A glutamate on a strand of the target, a bacterial helix-turn-helix transcriptional regulator, lay where both chains of an antibody Fv converged, held by an arginine from the heavy chain (HC) and tyrosines from the light chain (LC). All structures here were computed, and every statement about binding rests on a prediction for the interface, not on a measurement.

Target sequence: MVEKNPDLCDAFSPSELDFAAMRAKTAEVDGLAEVFKVLGDETRTKILYLLAHQPLCVCDLATILEMTLPAISHHLRLLKAMRLVKYVREGKMVYYSLDDDHIMNLIREAQEHLAEEA

Starting Fv: VH: QVQLQQSGPRLVRPSQTLSLTCAISGDSIKSSSVFWSWIRQSPSRGLEWLGRTFFSFQWWNDYAVSVKSRITVNPDTSRNQFTLQLNSVTPEDTALYYCARLSRLEEDSTVVFDYWGQGTLVTVSS VL: QSALTQPASVSGSPGQSITISCTGTSSDPGDYDIVSWYQQHPDKAPKVLLYEDTKRASGVSSRFSGSKSGNTASLTISGLQAEDQADYHCSSYIYPVGYVFGGGTKLTVL

Predicted structure:
Amino acid sequence: MVEKNPDLCDAFSPSELDFAAMRAKTAEVDGLAEVFKVLGDETRTKILYLLAHQPLCVCDLATILEMTLPAISHHLRLLKAMRLVKYVREGKMVYYSLDDDHIMNLIREAQEHLAEEA
Amino acid sequence: QVQLQQSGPRLVRPSQTLSLTCAISGDSIKSSSVFWSWIRQSPSRGLEWLGRTFFSFQWWNDYAVSVKSRITVNPDTSRNQFTLQLNSVTPEDTALYYCARLSRLEEDSTVVFDYWGQGTLVTVSS
Amino acid sequence: QSALTQPASVSGSPGQSITISCTGTSSDPGDYDIVSWYQQHPDKAPKVLLYEDTKRASGVSSRFSGSKSGNTASLTISGLQAEDQADYHCSSYIYPVGYVFGGGTKLTVL
């Protein structure tokens, strides 16, 4: 006798939905997982949170997070590749900021969700 | 073509507020990685950066220490312009006032003052 | 106060080369690593000539060149022409103070 699994269907009986059309919809989120992988890091989350408060130079971020300049720069490069941050050069200083309102909103919604569960 | 057009009074009495406007055409005041600045020029002090406003997910200001207690730079997105207010002026504030855009000339370069207004000579006199 | 020192005036004859210096006065090495240069004709706003010490802005003649050694940046104008007669300003960003300009140099073409 096959043991019932409460989180699975008792039998395989797919619906009559247009699966080909639904499968095609999944392409609309191609590449989105890479953004979430970049956000799924403790250091990068802290960087984004700091930048949500004000623009900061690479030296400031390295000092606050107690990391080397190369280590911070590595994280900033990953964030920039996903267009989560941008920078401006002012003389020899490089100032980073959040790229647009979307990342700010994403951070706020995630914080709000966490506060509801705490 | 980016152009900065200045306007405002040219004579201000001591203790009053100096107020100037810079209208922007050919660019947006909310443009990414761009700063909207005020600079003045006098024979005794040469060119002197006063402050700026810029947009980076919200509005920010930076002011020179020498005028920080008296200056305000405000954006006006609906008119695509920004203003300078300098309170409690003295004859030492007599100068030729410029607005200027601070931006990069090429990818990943440092920013420079690439477009300037025509200048407004403001005299502070009793 | 200006942290960047320029000579008040320089002069040269047509066809000659001249150099305008811009020296930082801060005791902190590297405060003036990145210098920009502006040209200002009488009754006109300044116009950027050079940025990042040596790079020419678009449309600027190759007669204008920049260099930097230690705490001193230099603007060199070769083959002087009458239209080069102007004021020249150096500028730098000083963290966290902001933008600083030199006192300016009046170039007279004789």

Antibody residues carry the prefix HC or LC and are numbered sequentially along each chain; unprefixed residues belong to the target. In the starting model, CDR-H3 paired with the strand bearing that glutamate, Glu90, while CDR-L1 covered the adjoining Gly91–Lys92 turn. CDR-H2 laid aromatic rings against Ala52–Pro55 and Leu98. Each variant was made from the best design so far and compared with it.

Lysine in place of HC Ser56 came out behind in the prediction. This CDR-H2 serine had formed a hydrogen bond with target Ser97. The variant could not be modelled reliably, so a poor fit for the long, charged side chain remained a conjecture.

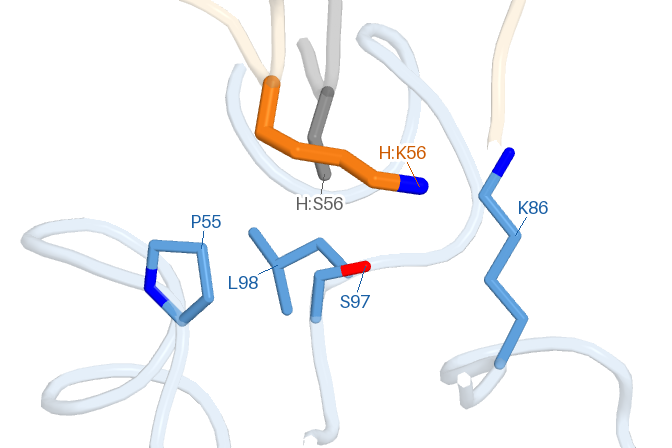
Lysine in place of HC Ser56, with the old side chain in gray, the new one in orange, and target Pro55, Lys86, Ser97 and Leu98 in blue. Each close-up shows one of several predicted models, with close polar atoms joined by dashes; some don't hold up in repeat predictions, and the text doesn't count them.

Tryptophan in place of HC Ser32, in CDR-H1, left computed binding about level and was not kept. A hydrogen bond to target Lys86 gave way to packing against the same residue, apparently an even trade. Elsewhere, HC Ser56 lost its bond to Ser97, and HC Phe57 exchanged contact with Ala52 for Asp100.

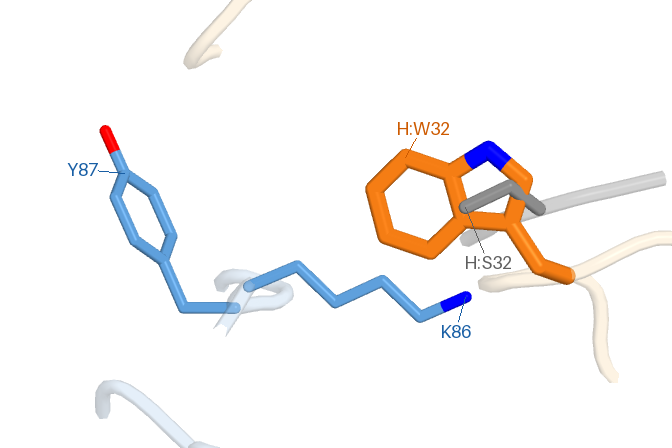
Tryptophan in place of HC Ser32, with target Lys86 and Tyr87.

With leucine in place of HC Ser33, computed binding went down. The serine had only grazed target Lys86, Tyr87 and Val88. There may have been little room for a larger residue, but the variant gave no dependable structure to explain the result.

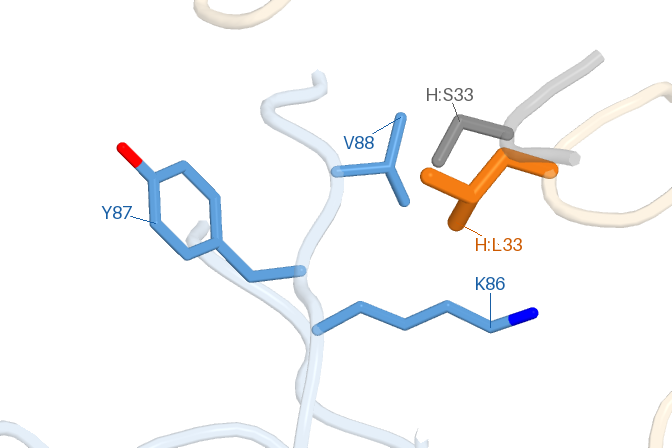
Leucine in place of HC Ser33, with target Lys86, Tyr87 and Val88.

Aspartate in place of HC Thr110, in CDR-H3, was computed to be unfavorable. The threonine had rested against target Arg89 and hydrogen-bonded to the backbone of Arg89 and Gly91. The placement of the aspartate was uncertain, although a negative charge so near Glu90 could have been costly.

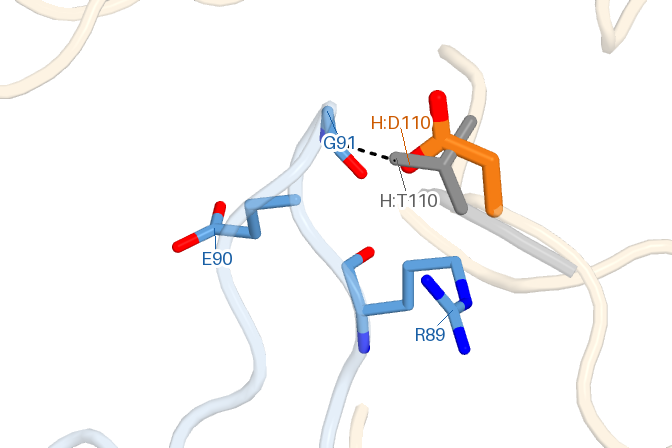
Aspartate in place of HC Thr110, with target Arg89, Glu90 and Gly91.

Asparagine in place of HC Ser56, together with aspartate in place of LC Tyr32, came out ahead in the prediction, and both mutations were carried forward. The asparagine preserved the hydrogen bond to target Ser97. In CDR-L1, where the tyrosine had made no lasting contact, the aspartate brushed Lys92 and offered a complementary charge. HC Phe57 also gained contact with Asp101 and lost it with Ala52. Neither mutation could be credited alone.

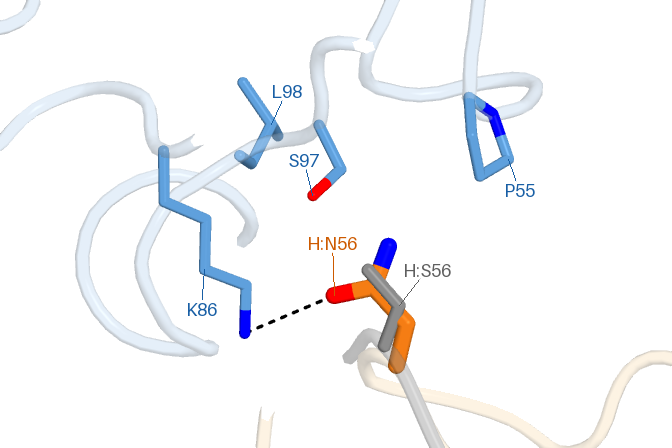
Asparagine in place of HC Ser56, with target Pro55, Lys86, Ser97 and Leu98.

With valine in place of HC Thr110, computed binding went up, giving a new best design so far. Valine, similar in shape but with a methyl for the hydroxyl, gave up the hydrogen bonds to the target backbone and packed against Arg89 and Glu90. LC Glu52 gained a salt bridge to Arg89, HC Val111 met Val88, and LC Tyr99 settled against Glu90. Hydrogen bonds from LC Tyr95 to Asp60 and from the LC Pro96 backbone to target Tyr95 were lost. Nonpolar packing along this strand seemed to be worth more than a hydroxyl, which must shed water to make its bonds.

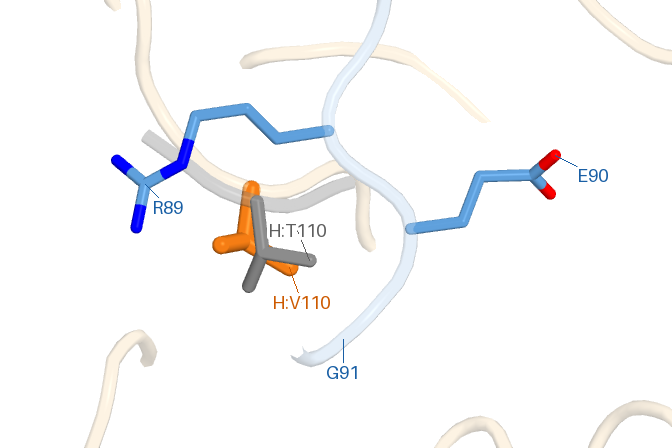
Valine in place of HC Thr110, with target Arg89, Glu90 and Gly91.

Phenylalanine in place of HC Trp60 came out far ahead in the prediction and was retained. Both rings lay against target His53, Gln54 and Pro55, so the new contacts arose elsewhere. HC Asn56 and HC Gln58 formed hydrogen bonds to the backbone of Leu98 and Ala52, respectively, and LC Tyr95 reached Cys57. The smaller ring probably let CDR-H2 sit closer while covering the same patch.

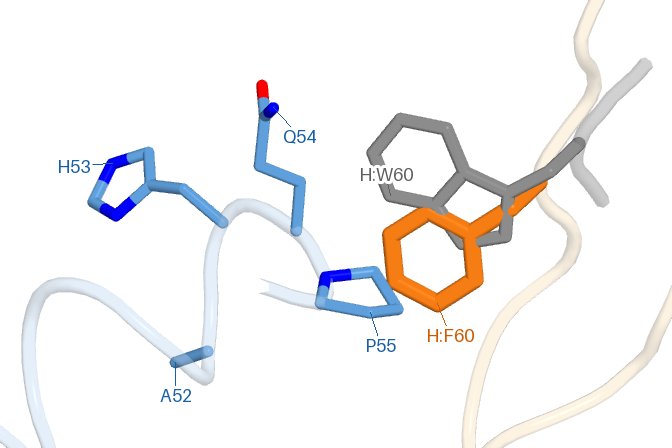
Phenylalanine in place of HC Trp60, with target Ala52, His53, Gln54 and Pro55.

Tryptophan in place of HC Asp108, in CDR-H3, was computed to be unfavorable. The backbone hydrogen bond to target Arg89 survived, but the side-chain bond to Tyr87 was replaced by ring packing. A polar partner evidently suited that tyrosine better than added bulk.

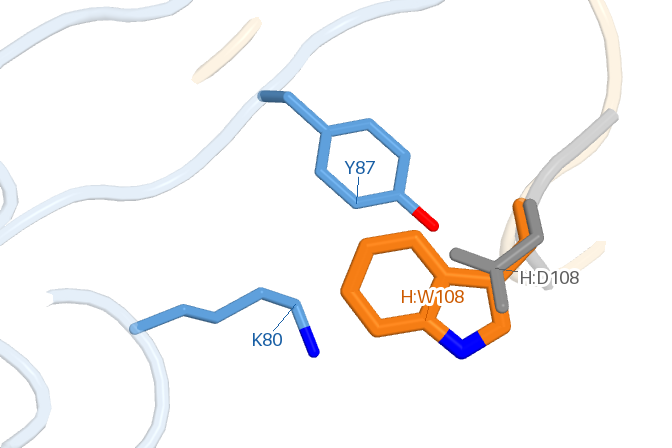
Tryptophan in place of HC Asp108, with target Lys80 and Tyr87.

With aspartate in place of HC Val110 and valine in place of LC Ile34, computed binding went down sharply. The aspartate formed a salt bridge with target Arg89 but no longer covered Glu90 and Gly91. The shorter LC side chain only skimmed Gly91, where isoleucine had pressed on both Gly91 and Lys92. LC Asp33 gained packing against Lys92, but LC Asp31 lost its salt bridge and backbone hydrogen bond to that lysine, and LC Tyr95 left Cys57. The new ion pair apparently could not offset these losses, though the share of each mutation was unresolved.

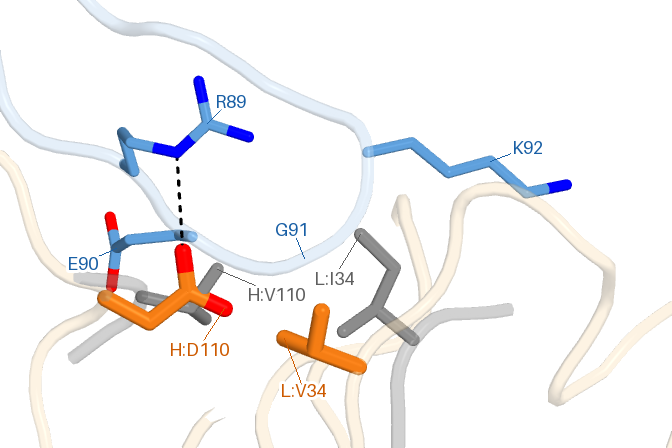
Aspartate in place of HC Val110 and valine in place of LC Ile34, with target Arg89 through Lys92.

Arginine in place of LC Tyr95, in CDR-L3, was computed to be roughly neutral and was not adopted. In the best design so far, the tyrosine lay against target Cys57, Asp60 and Met93 and hydrogen-bonded to Asp60. Arginine kept the Met93 contact, formed a salt bridge with Asp60 and bonded to target Tyr95, which suggested that either side chain could serve this patch.

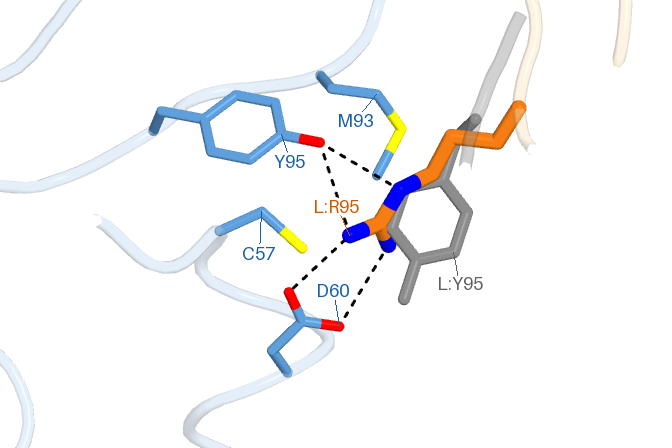
Arginine in place of LC Tyr95, with target Cys57, Asp60, Met93 and Tyr95.

Asparagine in place of HC Phe60 came out far behind in the prediction. The small amide made no sustained contact where the ring had covered target His53, Gln54 and Pro55. HC Phe54 also left Pro55, and HC Asn56 and HC Gln58 lost their bonds to the target backbone. The ring thus appeared to seat much of CDR-H2.

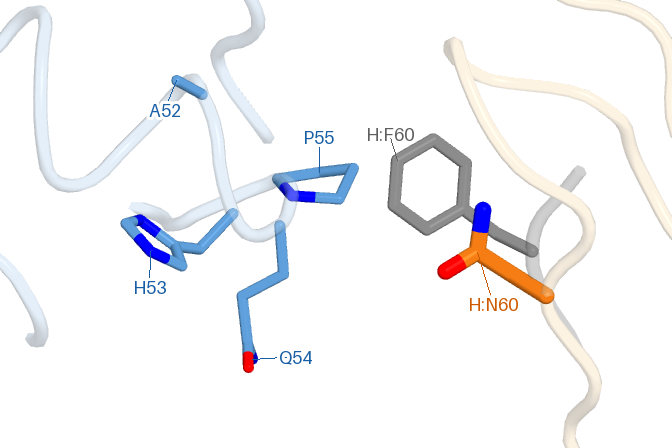
Asparagine in place of HC Phe60, with target Ala52, His53, Gln54 and Pro55.

Tryptophan in place of HC Asn56 was computed to be strongly unfavorable. It lay against target Pro55 and Ser97 but forfeited the hydrogen bond to the Leu98 backbone. HC Phe57 traded Asp99 for Ala52, HC Gln58 lost its bond to Ala52, and HC Phe60 parted from His53. The bulky indole seemed to make its own contacts at the expense of its neighbors.

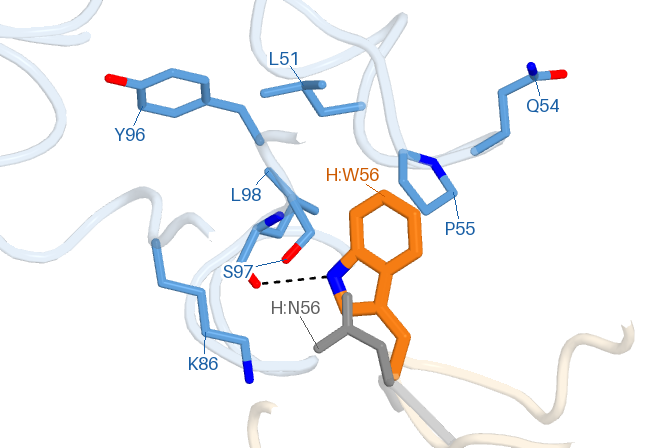
Tryptophan in place of HC Asn56, with target residues including Gln54, Pro55, Ser97 and Leu98.

With tyrosines in place of both HC Asn56 and HC Phe57, computed binding went down. HC Tyr56 bonded to the backbone of target Leu51 as well as Leu98 and contacted Leu51, Gln54, Pro55 and Ser97. HC Tyr57 bonded to the Asp100 backbone and met Asp101 and Met104, whereas phenylalanine had spanned Leu98 to Asp101. HC Asp108 added packing against Tyr87. However, HC Phe54, HC Gln58 and HC Phe60 lost their respective contacts with Pro55, Ala52 and His53. The resemblance to the tryptophan variant pointed to bulk at HC position 56, although the two mutations were not separated.

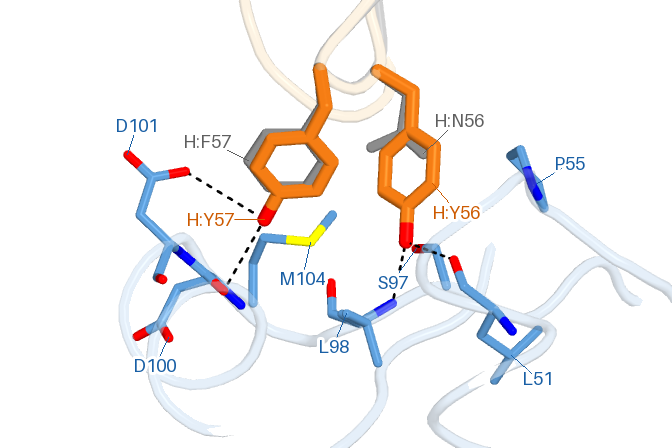
Tyrosines in place of HC Asn56 and HC Phe57, with the old binder overlaid on the new pose and target residues including Leu51, Pro55, Leu98, Asp100 and Met104.

Lysine in place of LC Ile34 came out behind in the prediction. It kept contact with target Gly91 but not Lys92, and the LC Asp31 backbone also lost its bond to Lys92. Farther away, HC Asn56 gained a hydrogen bond to Lys86 and LC Tyr95 left Cys57. A positive charge was probably a poor substitute for hydrophobic packing near Arg89 and Lys92.

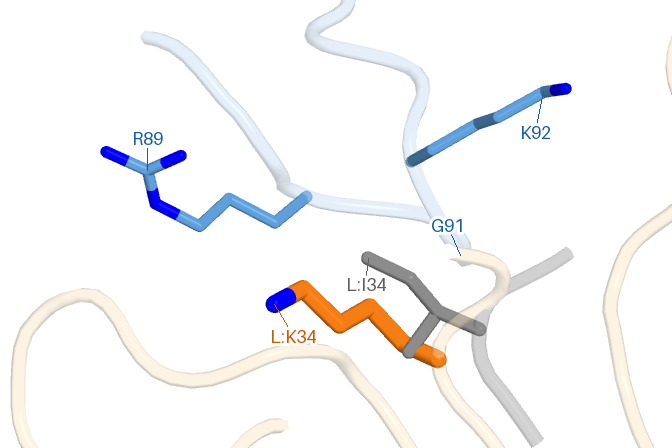
Lysine in place of LC Ile34, with target Arg89, Gly91 and Lys92.

Glycine in place of LC Asp33, combined with serine in place of LC Glu52 in CDR-L2, was computed to be highly unfavorable. Their respective salt bridges to target Lys92 and Arg89 disappeared, leaving the glycine in faint contact with the turn and the serine with no stable partner. CDR-H3 contacts shifted too: HC Arg104 met Val88 and HC Ser109 engaged Tyr87 and the Arg89 backbone, while HC Asp108 lost its bond to Tyr87 and HC Val110 left Glu90 and Gly91. Lost charge pairing was a likely cause, but the contribution of each bridge was unknown.

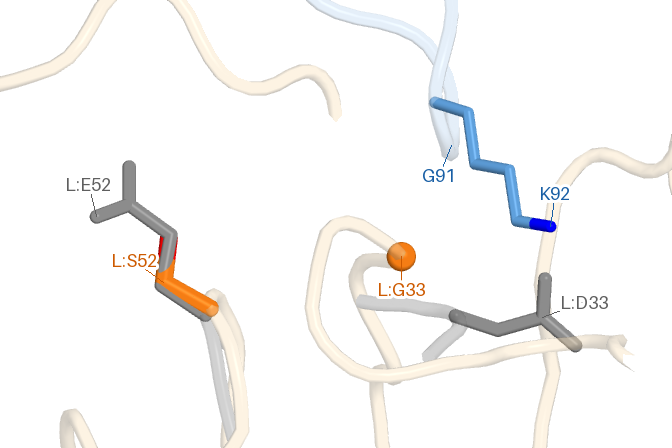
Glycine in place of LC Asp33 and serine in place of LC Glu52, with target Gly91 and Lys92 and the old binder overlaid on the new pose.

With lysine in place of HC Gln58, computed binding was essentially unchanged, and the glutamine stayed. Lysine kept the hydrogen bond to the backbone of target Ala52 and added one to that of His53. HC Asn56 gained a bond to Lys86, while LC Tyr95 lost contact with Cys57. Either long hydrogen-bond donor seemed adequate here.

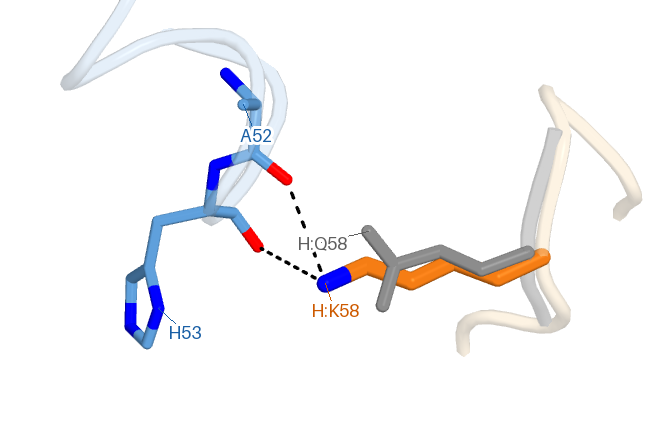
Lysine in place of HC Gln58, with target Ala52 and His53.

The best design overall carried asparagine in place of HC Ser56, phenylalanine in place of HC Trp60, valine in place of HC Thr110 and aspartate in place of LC Tyr32. It came out far ahead of the starting Fv in the prediction, with a confidently modelled interface.

Final Fv: VH: QVQLQQSGPRLVRPSQTLSLTCAISGDSIKSSSVFWSWIRQSPSRGLEWLGRTFFNFQWFNDYAVSVKSRITVNPDTSRNQFTLQLNSVTPEDTALYYCARLSRLEEDSVVVFDYWGQGTLVTVSS VL: QSALTQPASVSGSPGQSITISCTGTSSDPGDDDIVSWYQQHPDKAPKVLLYEDTKRASGVSSRFSGSKSGNTASLTISGLQAEDQADYHCSSYIYPVGYVFGGGTKLTVL

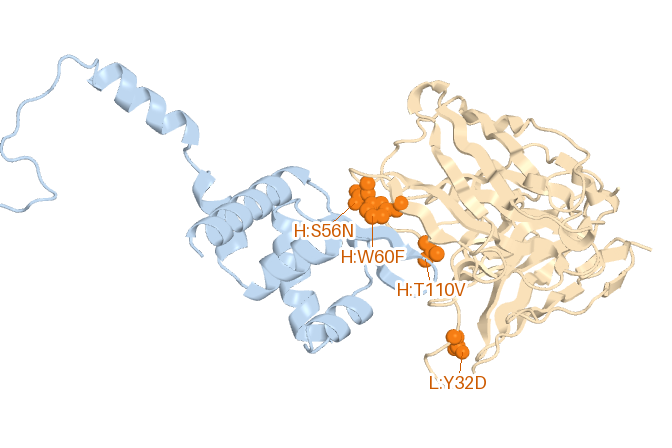
The whole final complex, with the target in pale blue, the binder in pale orange and the side chains that differ from the start as orange spheres.

Along the target strand from Tyr87 to Glu90, the predictions favored backbone pairing through HC Val111, a compact nonpolar residue at HC position 110 and a hydrogen-bonding aspartate at HC position 108, with HC Arg52, LC Tyr93 and LC Tyr99 surrounding Glu90. They favored acidic partners for the flanking basic residues, LC Glu52 for Arg89 and LC Asp31 and LC Asp33 for Lys92, and the hydrophobic LC Ile34 over the turn. On the patch around Pro55 and Leu98, they preferred phenylalanine to either tryptophan or asparagine at HC position 60, and a small, neutral, polar residue at HC position 56. HC positions 32 and 58 and LC position 95 tolerated replacements that kept their main target partner. The predictions weighed against large side chains at HC position 56, leucine at HC position 33, aspartate at HC position 110, lysine at LC position 34 and the joint removal of LC Asp33 and LC Glu52.